The target was a pathogenicity island protein, or possibly one domain of it: MQAVKEDYNLDEQAQRIGLITGISNEIYYCSISYLSTVYLEYIDNTWTAWRESYIPKLNKRTSYKVIATGSFELVLARLKNYLNYIKRSK

The starting design was an 88-residue minibinder: SLEELLKLLKELKEAFEKKDFDRVKQVIGELRELLHETGVDKKLQLFAFRRRGRIILSAVYPDGSKVMAKKPGEFEAFKKIVIKAYAQ

Modelled complex:
């Protein structure tokens, strides 16, 4: 349909805040510690930023937390603030 | 230890080939622990995620470049990268 040529810079925007491209326009990620990874993923017409943590003490189960959902611009801004907060909390 | 690394990589290969994502995540977590204990995670970080039913393994260098395994035939290249980083 329309707007195919608006494949505009999602990879570059994500990279600007430190995310690695997994699949262009679909999923980006980075490590926030050796146990935890954040993802920015396009799911069901919505972008979701979420964190996955590996928990060794709980029979090696992972935990899951949503950081934000919405448009790419909204979620990227929320994720940028979250990542900056994590850096400052060190 | 190298023995533990190779055991975990074998377990990862088996889970990857069976498309058992829950087990892939568990083994990747164990590998991340091992790499952290030895300081290797300063040279190489490991990730696993799933998209459209495909499991993707990723090994990422500090400069952001990466080696990915998206299908079973690509696992050996991923494995070699991990072993090389561990042995250095």
């Amino acid at each position: 349909m329309q707007a195919v040529k608006e494949d505009y810079n999602l990879d570059e925007q994500a990279q600007r805040i430190g995310l690695i491209t997994g699949i262009s326009n679909e999923i980006y990620y980075c490590s926030i510690s050796y146990l935890s990874t954040v993802y920015l993923e396009y799911i069901d017409n919505t972008w979701t930023a979420w964190r996955e943590s590996y928990i060794p003490k709980l029979n090696k189960r992972t935990s899951y937390k949503v950081i934000a959902t919405g448009s790419f611009e909204l979620v990227l801004a929320r994720l940028k603030n979250y990542l900056n907060y994590i850096k400052r909390s060190k | 230890s190298l023995e533990e690394l190779l055991k975990l990589l074998k377990e990862l290969k088996e889970a990857f080939e069976k498309k058992d994502f829950d087990r892939v995540k568990q083994v990747i977590g164990e590998l991340r622990e091992l790499l952290h204990e030895t300081g290797v995670d300063k040279k190489l970080q490991l990730f696993a995620f799933r998209r459209r039913g495909r499991i993707i393994l990723s090994a990422v260098y500090p400069d952001g470049s990466k080696v990915m395994a998206k299908k079973p035939g690509e696992f050996e290249a991923f494995k070699k990268i991990v072993i090389k980083a561990y042995a250095q």

The site consisted mostly of target strands, with Y34, L35 and P56 in loops. On the binder's first strand, F47 and F49 lay against the surface around target Y29, while R51 formed salt bridges with target E26 and E41. The binder's second helix ran past target Y34, E52, Y54 and K60, and used R32 to hydrogen-bond to target S31 and the nearby backbone. All structures and binding effects described here were predicted by computation, not measured in a laboratory. Each candidate was made from, and compared with, the best design so far, called the reference.

The first candidate combined K42→E, R52→H and K66→Q, and it ranked higher, becoming the reference. On the binder's third strand, Q66 kept the hydrogen bond to the backbone of target T21 and exchanged packing against target I20 for a hydrogen bond to target Y29. An amide suits such polar partners, which may have helped. In the binder's loops, position 42 had no lasting target contact, and H52 gave up a salt bridge with target E26.

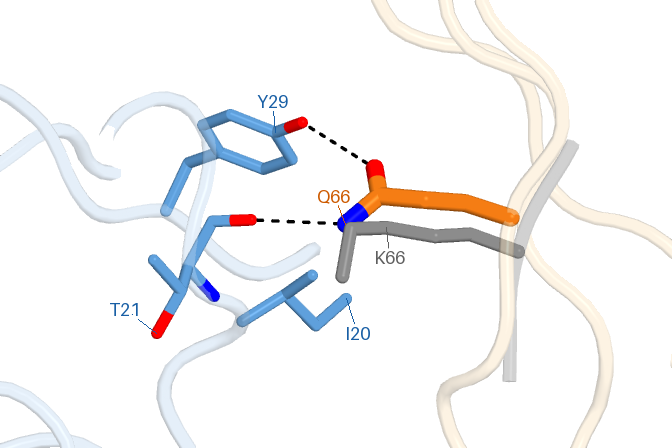
Binder K66→Q beside target I20, T21 and Y29, with the old side chain gray, the new one orange and target residues blue. Dashes in these pictures mark polar contacts in a single prediction; the text counts only contacts that most of the models share.

E30→K, E33→A and F49→S together were predicted to weaken binding greatly and were discarded. The charge reversal at helix position 30 removed a salt bridge with target K60 and may have introduced repulsion. Serine at binder position 49 hardly reached the surface where phenylalanine had covered target G22, I23, I27 and Y29. Binder position 33 made only glancing contact in either form.

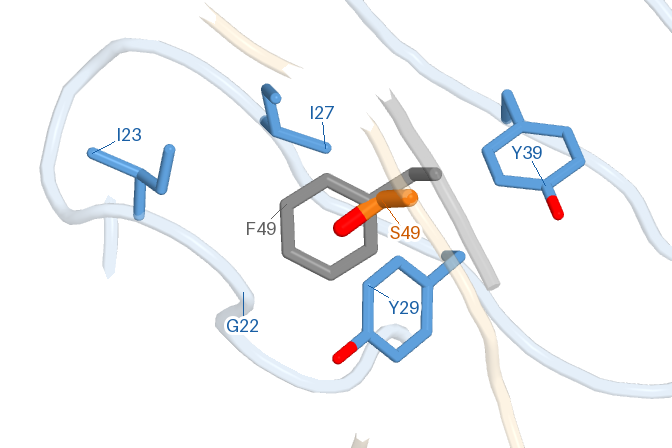
Binder F49→S with target G22, I23, I27, Y29 and Y39.

With R51→W and S58→Y, the design ranked far lower, leaving the reference unchanged. Tryptophan lay against target I23, E26 and I27 and hydrogen-bonded to E26, but lost arginine's salt bridge to that residue and its bond to the backbone of target Y42. On the second strand, the new tyrosine reached target G22. The backbone hydrogen bond from binder A48 to target Y39 also disappeared, suggesting that the added bulk displaced the first strand.

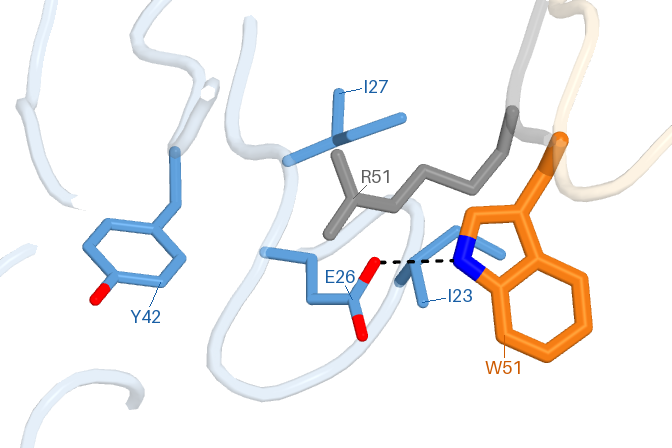
Binder R51→W with target I23, E26, I27 and Y42.

The pair D41→M and F47→W ranked far lower and was dropped. The loop methionine gained packing against target Y34, while tryptophan retained most of phenylalanine's partners but lost target I20. Binder R32 and Q45 both lost hydrogen bonds to target S31, and binder E30 lost its salt bridge with target K60. The larger ring may have disturbed how the surfaces fitted together.

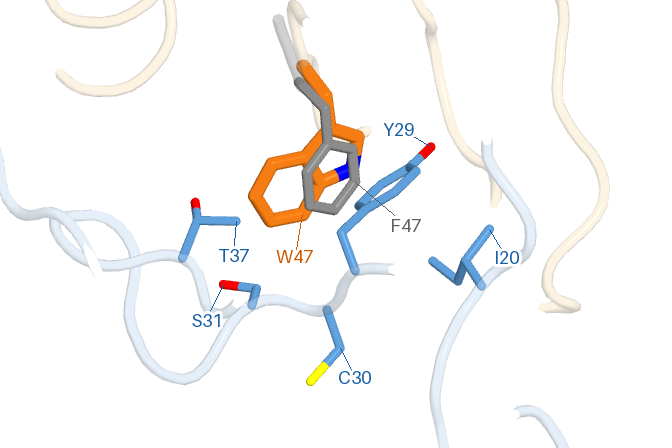
Binder F47→W with target I20, Y29, C30, S31 and T37.

G29→W and A77→E were predicted to strengthen binding, and both were carried forward. Glycine in the second helix had only grazed target Y54, whereas tryptophan spread across target L35, S36, E52 and Y54. New hydrogen bonds also joined binder Q26 to target Y54 and binder R32 to target T37. Since position 77 in the third helix made no persistent contact, filling the space beside the glycine was the likelier source of the gain.

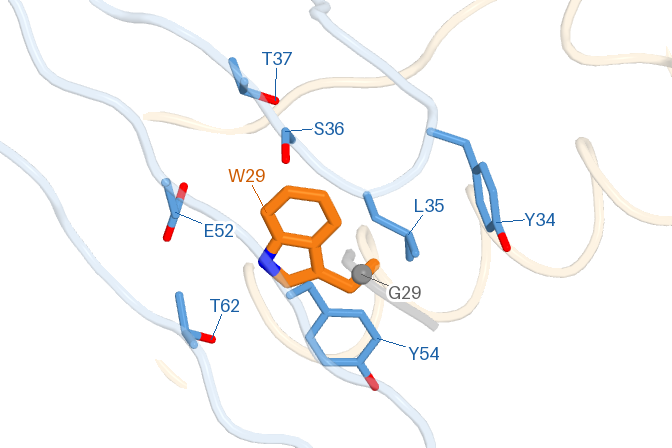
Binder G29→W among target residues including L35, S36, E52 and Y54.

A48→L with I56→E left the ranking about the same, and neither was adopted. Binder position 48 bonded to target Y39 through its backbone, which leucine could do as well as alanine. On the second strand, glutamate gave up most of isoleucine's contact with target I23, suggesting that this packing was dispensable.

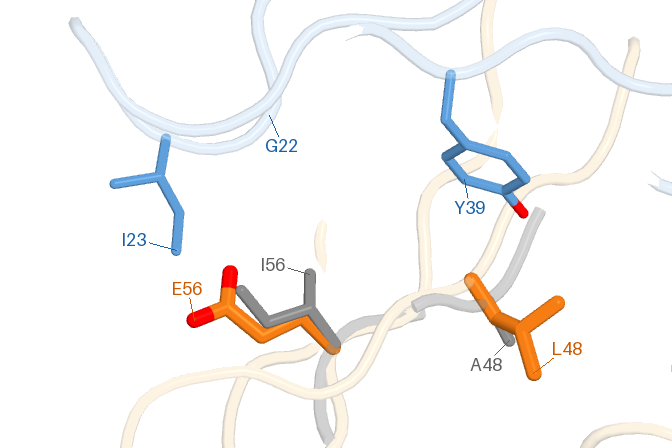
Binder A48→L and I56→E with target G22, I23 and Y39.

The candidate carrying F47→V and F49→N ranked lower and was set aside. Valine kept contact with target Y29 but fell short of S31 and T37, while asparagine stayed against target I27 and Y29 but lost G22. The backbone bond from binder A48 to target Y39 went too. Removing both rings probably left the first strand less well seated.

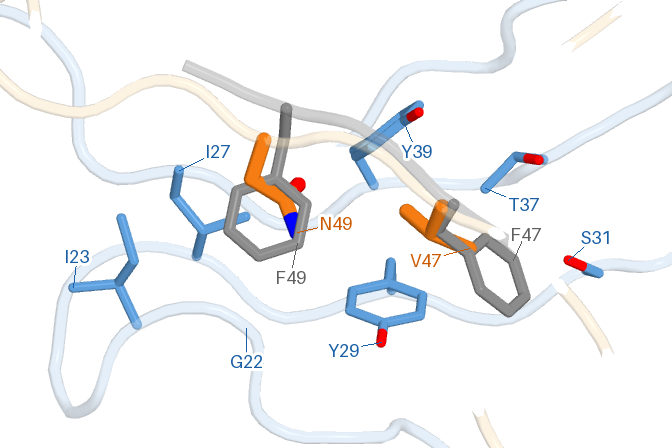
Binder F49→N and F47→V with target residues including G22, I27, Y29, S31 and T37.

Q26→D and M68→T were predicted to weaken binding, so the reference stood. In the helix, the shorter aspartate lost glutamine's hydrogen bond to target Y54 and scarcely reached target K60, despite its complementary charge. On the third strand, threonine lost methionine's contact with target G22. Reduced reach at either position could have accounted for the decline.

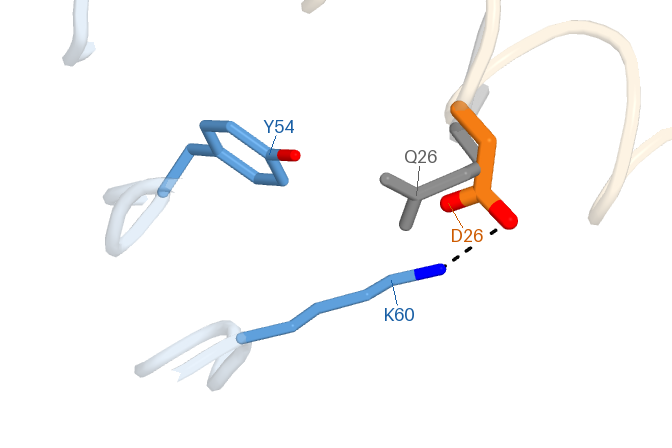
Binder Q26→D with target Y54 and K60.

Combining A48→L with F49→A made little difference to predicted binding, and the reference was retained. The backbone bond to target Y39 survived, while alanine touched target I27 but no longer G22 or Y29. Binder F47 gained contact with target I20, perhaps in compensation. The ring at binder position 49 thus appeared dispensable here, so its removal alone could not be assumed to explain the earlier declines.

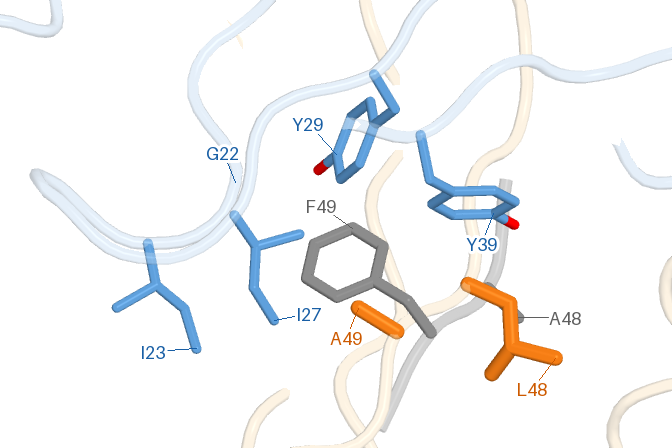
Binder F49→A and A48→L with target G22, I23, I27, Y29 and Y39.

When F47→W was paired with M68→L, the candidate ranked far lower and was rejected. Tryptophan added packing against target I20 and C30 and a hydrogen bond to target T37, but binder R32 lost its own bond to T37. Leucine only brushed target G22. These contacts did not readily explain so large a decline, although both candidates with W47 had now fared poorly.

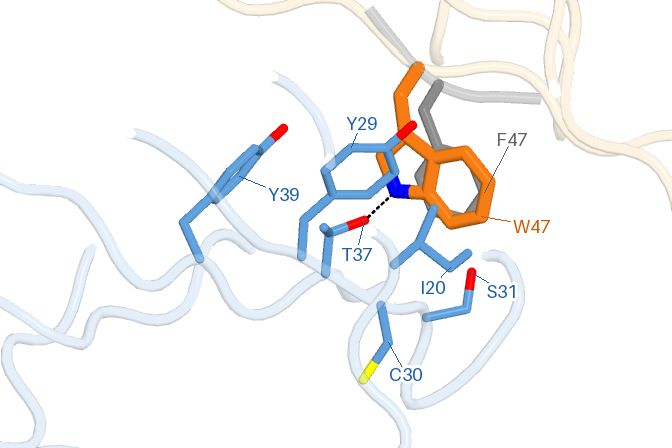
Binder F47→W with target I20, Y29, C30, S31, T37 and Y39.

W29→L, F47→V and R50→W together ranked lower and were not kept. Leucine retained only target Y54 from the broad patch under binder W29, and valine retained only target Y29. On the first strand, R50 had been marginal to the interface, and its replacement found no stable partner. The loss of aromatic coverage on both helix and strand was a plausible cause.

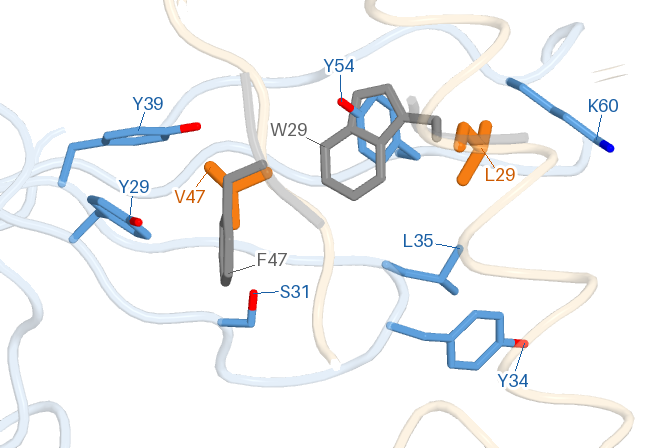
Binder W29→L and F47→V with target residues including Y29, S31, L35 and Y54.

Introducing Q26→W, R32→L and V60→I was predicted to weaken binding sharply, and the reference stayed in place. Arginine had hydrogen-bonded to target S31 and T37 and to the backbone of target S33 and Y34. Leucine, whose side chain cannot donate hydrogen bonds, made no lasting contact, which was probably a major cost. Binder W26 lay against target N59 and K60 but lacked the bond to target Y54, while binder I60 kept valine's partners, target I20 and Y29.

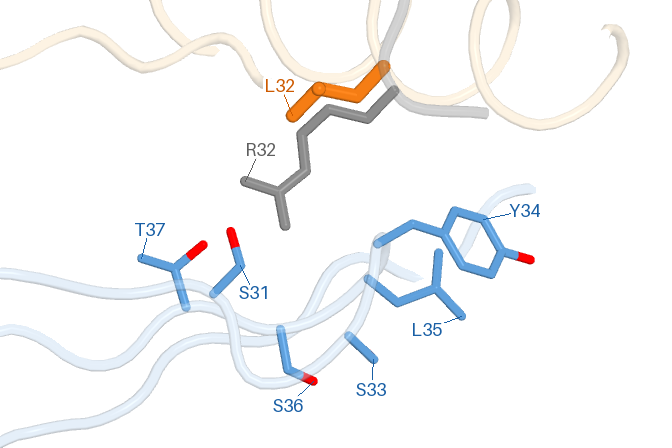
Binder R32→L with target S31, S33, Y34, L35, S36 and T37.

The pair E33→I and A48→V ranked higher and became the reference. Glutamate in the helix had rested against target Y54 and P56, and isoleucine extended that contact to target Y34 and L35. A branched hydrocarbon probably suited this largely nonpolar patch better than a carboxylate. Valine preserved the backbone bond to target Y39, and its preference for strands may also have contributed.

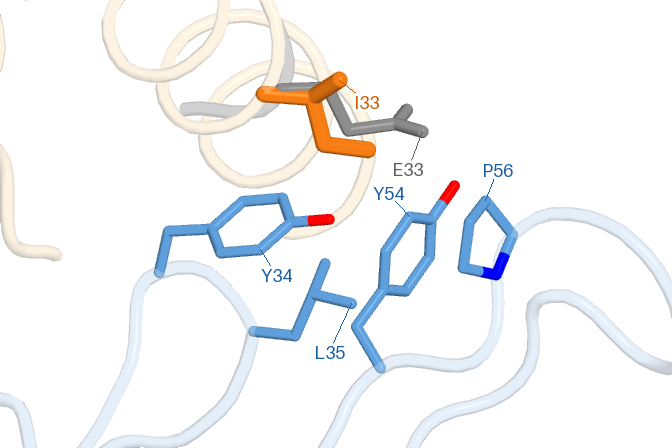
Binder E33→I with target Y34, L35, Y54 and P56.

A candidate with D22→L, H36→M and M68→H ranked far lower and was discarded. Binder position 22 still had no steady partner, position 36 still lay against target Y34, and position 68 still met target G22. The contacts did not explain the result.

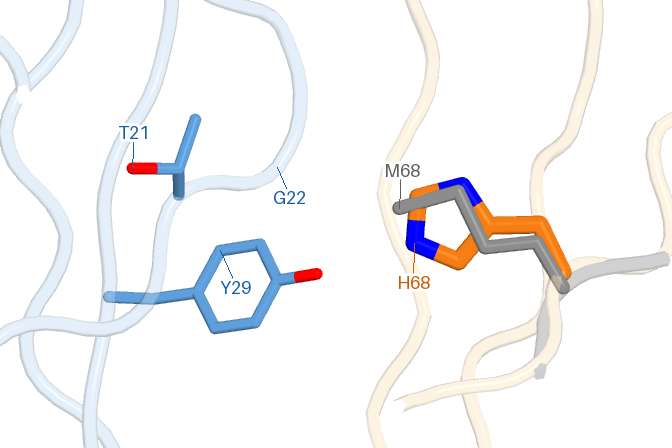
Binder M68→H with target T21, G22 and Y29.

R32→F and H36→V were predicted to weaken binding greatly, so neither was retained. Both new helix side chains rested against target Y34, as histidine had, but phenylalanine could not reproduce arginine's hydrogen bonds to target S31, T37 and the intervening backbone. Nonpolar packing appeared to be a poor substitute for that network.

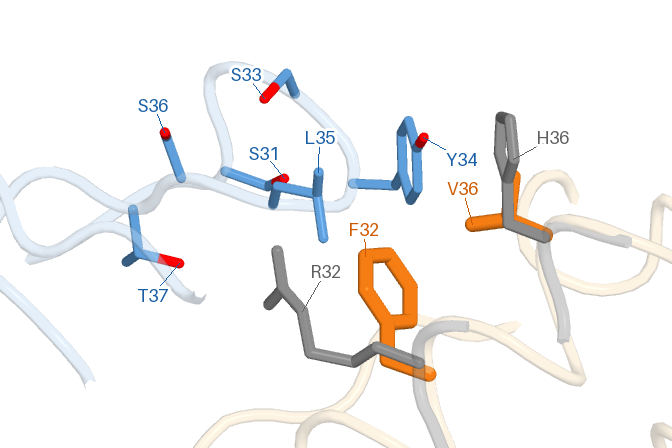
Binder R32→F and H36→V with target S31, S33, Y34, L35, S36 and T37.

With I33→M and H36→P, the design ranked lower, and the reference held. Methionine met the same target residues as isoleucine, namely Y34, L35, Y54 and P56. Proline lost histidine's contact with target Y34 and, lacking a backbone amide hydrogen, may also have distorted the helix.

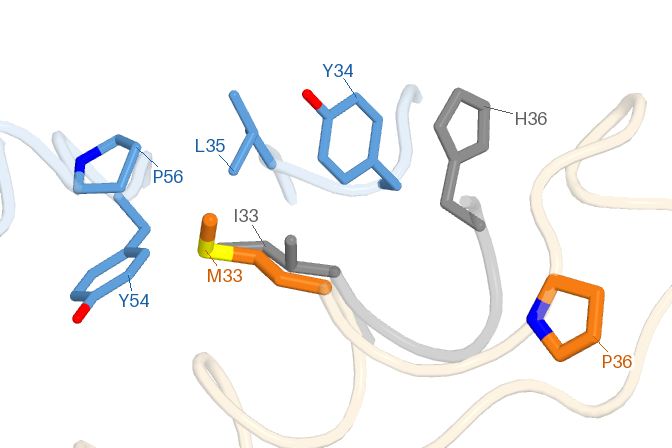
Binder I33→M and H36→P with target Y34, L35, Y54 and P56.

The combination of R32→S, H36→E and F47→V ranked far lower and was dropped. Serine, though polar, was apparently too short to make arginine's hydrogen bonds. Glutamate maintained contact with target Y34, but valine kept only target Y29 from the patch that phenylalanine had covered. Helix and strand lost contacts together, so their shares of the decline could not be separated.

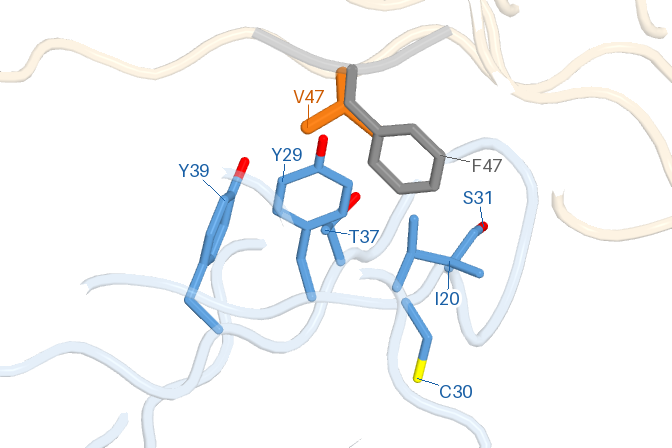
Binder F47→V with target I20, Y29, C30, S31, T37 and Y39.

The best design overall carried G29→W, E33→I, K42→E, A48→V, R52→H, K66→Q and A77→E. It ranked far higher than the starting design, and its interface was predicted with confidence.

Its sequence was: SLEELLKLLKELKEAFEKKDFDRVKQVIWELRILLHETGVDEKLQLFVFRRHGRIILSAVYPDGSQVMAKKPGEFEEFKKIVIKAYAQ

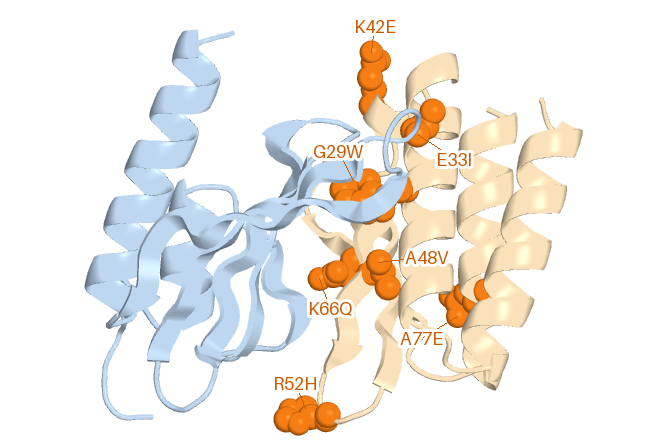
The whole final complex, with the target pale blue, the binder pale orange and side chains that differ from the start as orange spheres.

Because replacements always came in groups, the preferences of single positions remained inferences. On the binder's second helix, the predictions favored a large aromatic residue at position 29 and a branched nonpolar one at 33, covering the surface around target L35 and Y54. They also favored arginine at 32, long enough to hydrogen-bond to target S31, T37 and the backbone between them. The best design kept binder H36 against target Y34 and an acidic residue at binder position 30.

On the binder's strands, the predictions favored phenylalanine at 47 against target Y29, S31 and T37, a backbone hydrogen bond from 48 to target Y39, and arginine at 51 facing target E26 and E41. Glutamine at 66 and methionine at 68 suited the region around target T21 and G22, while binder positions 49 and 56 appeared more forgiving. The changes to avoid were those found only in lower-ranked candidates, chiefly replacing binder R32, making F47 larger or smaller, exchanging R51 for tryptophan, replacing M68, reversing the charge at 30 and putting proline into the contact helix.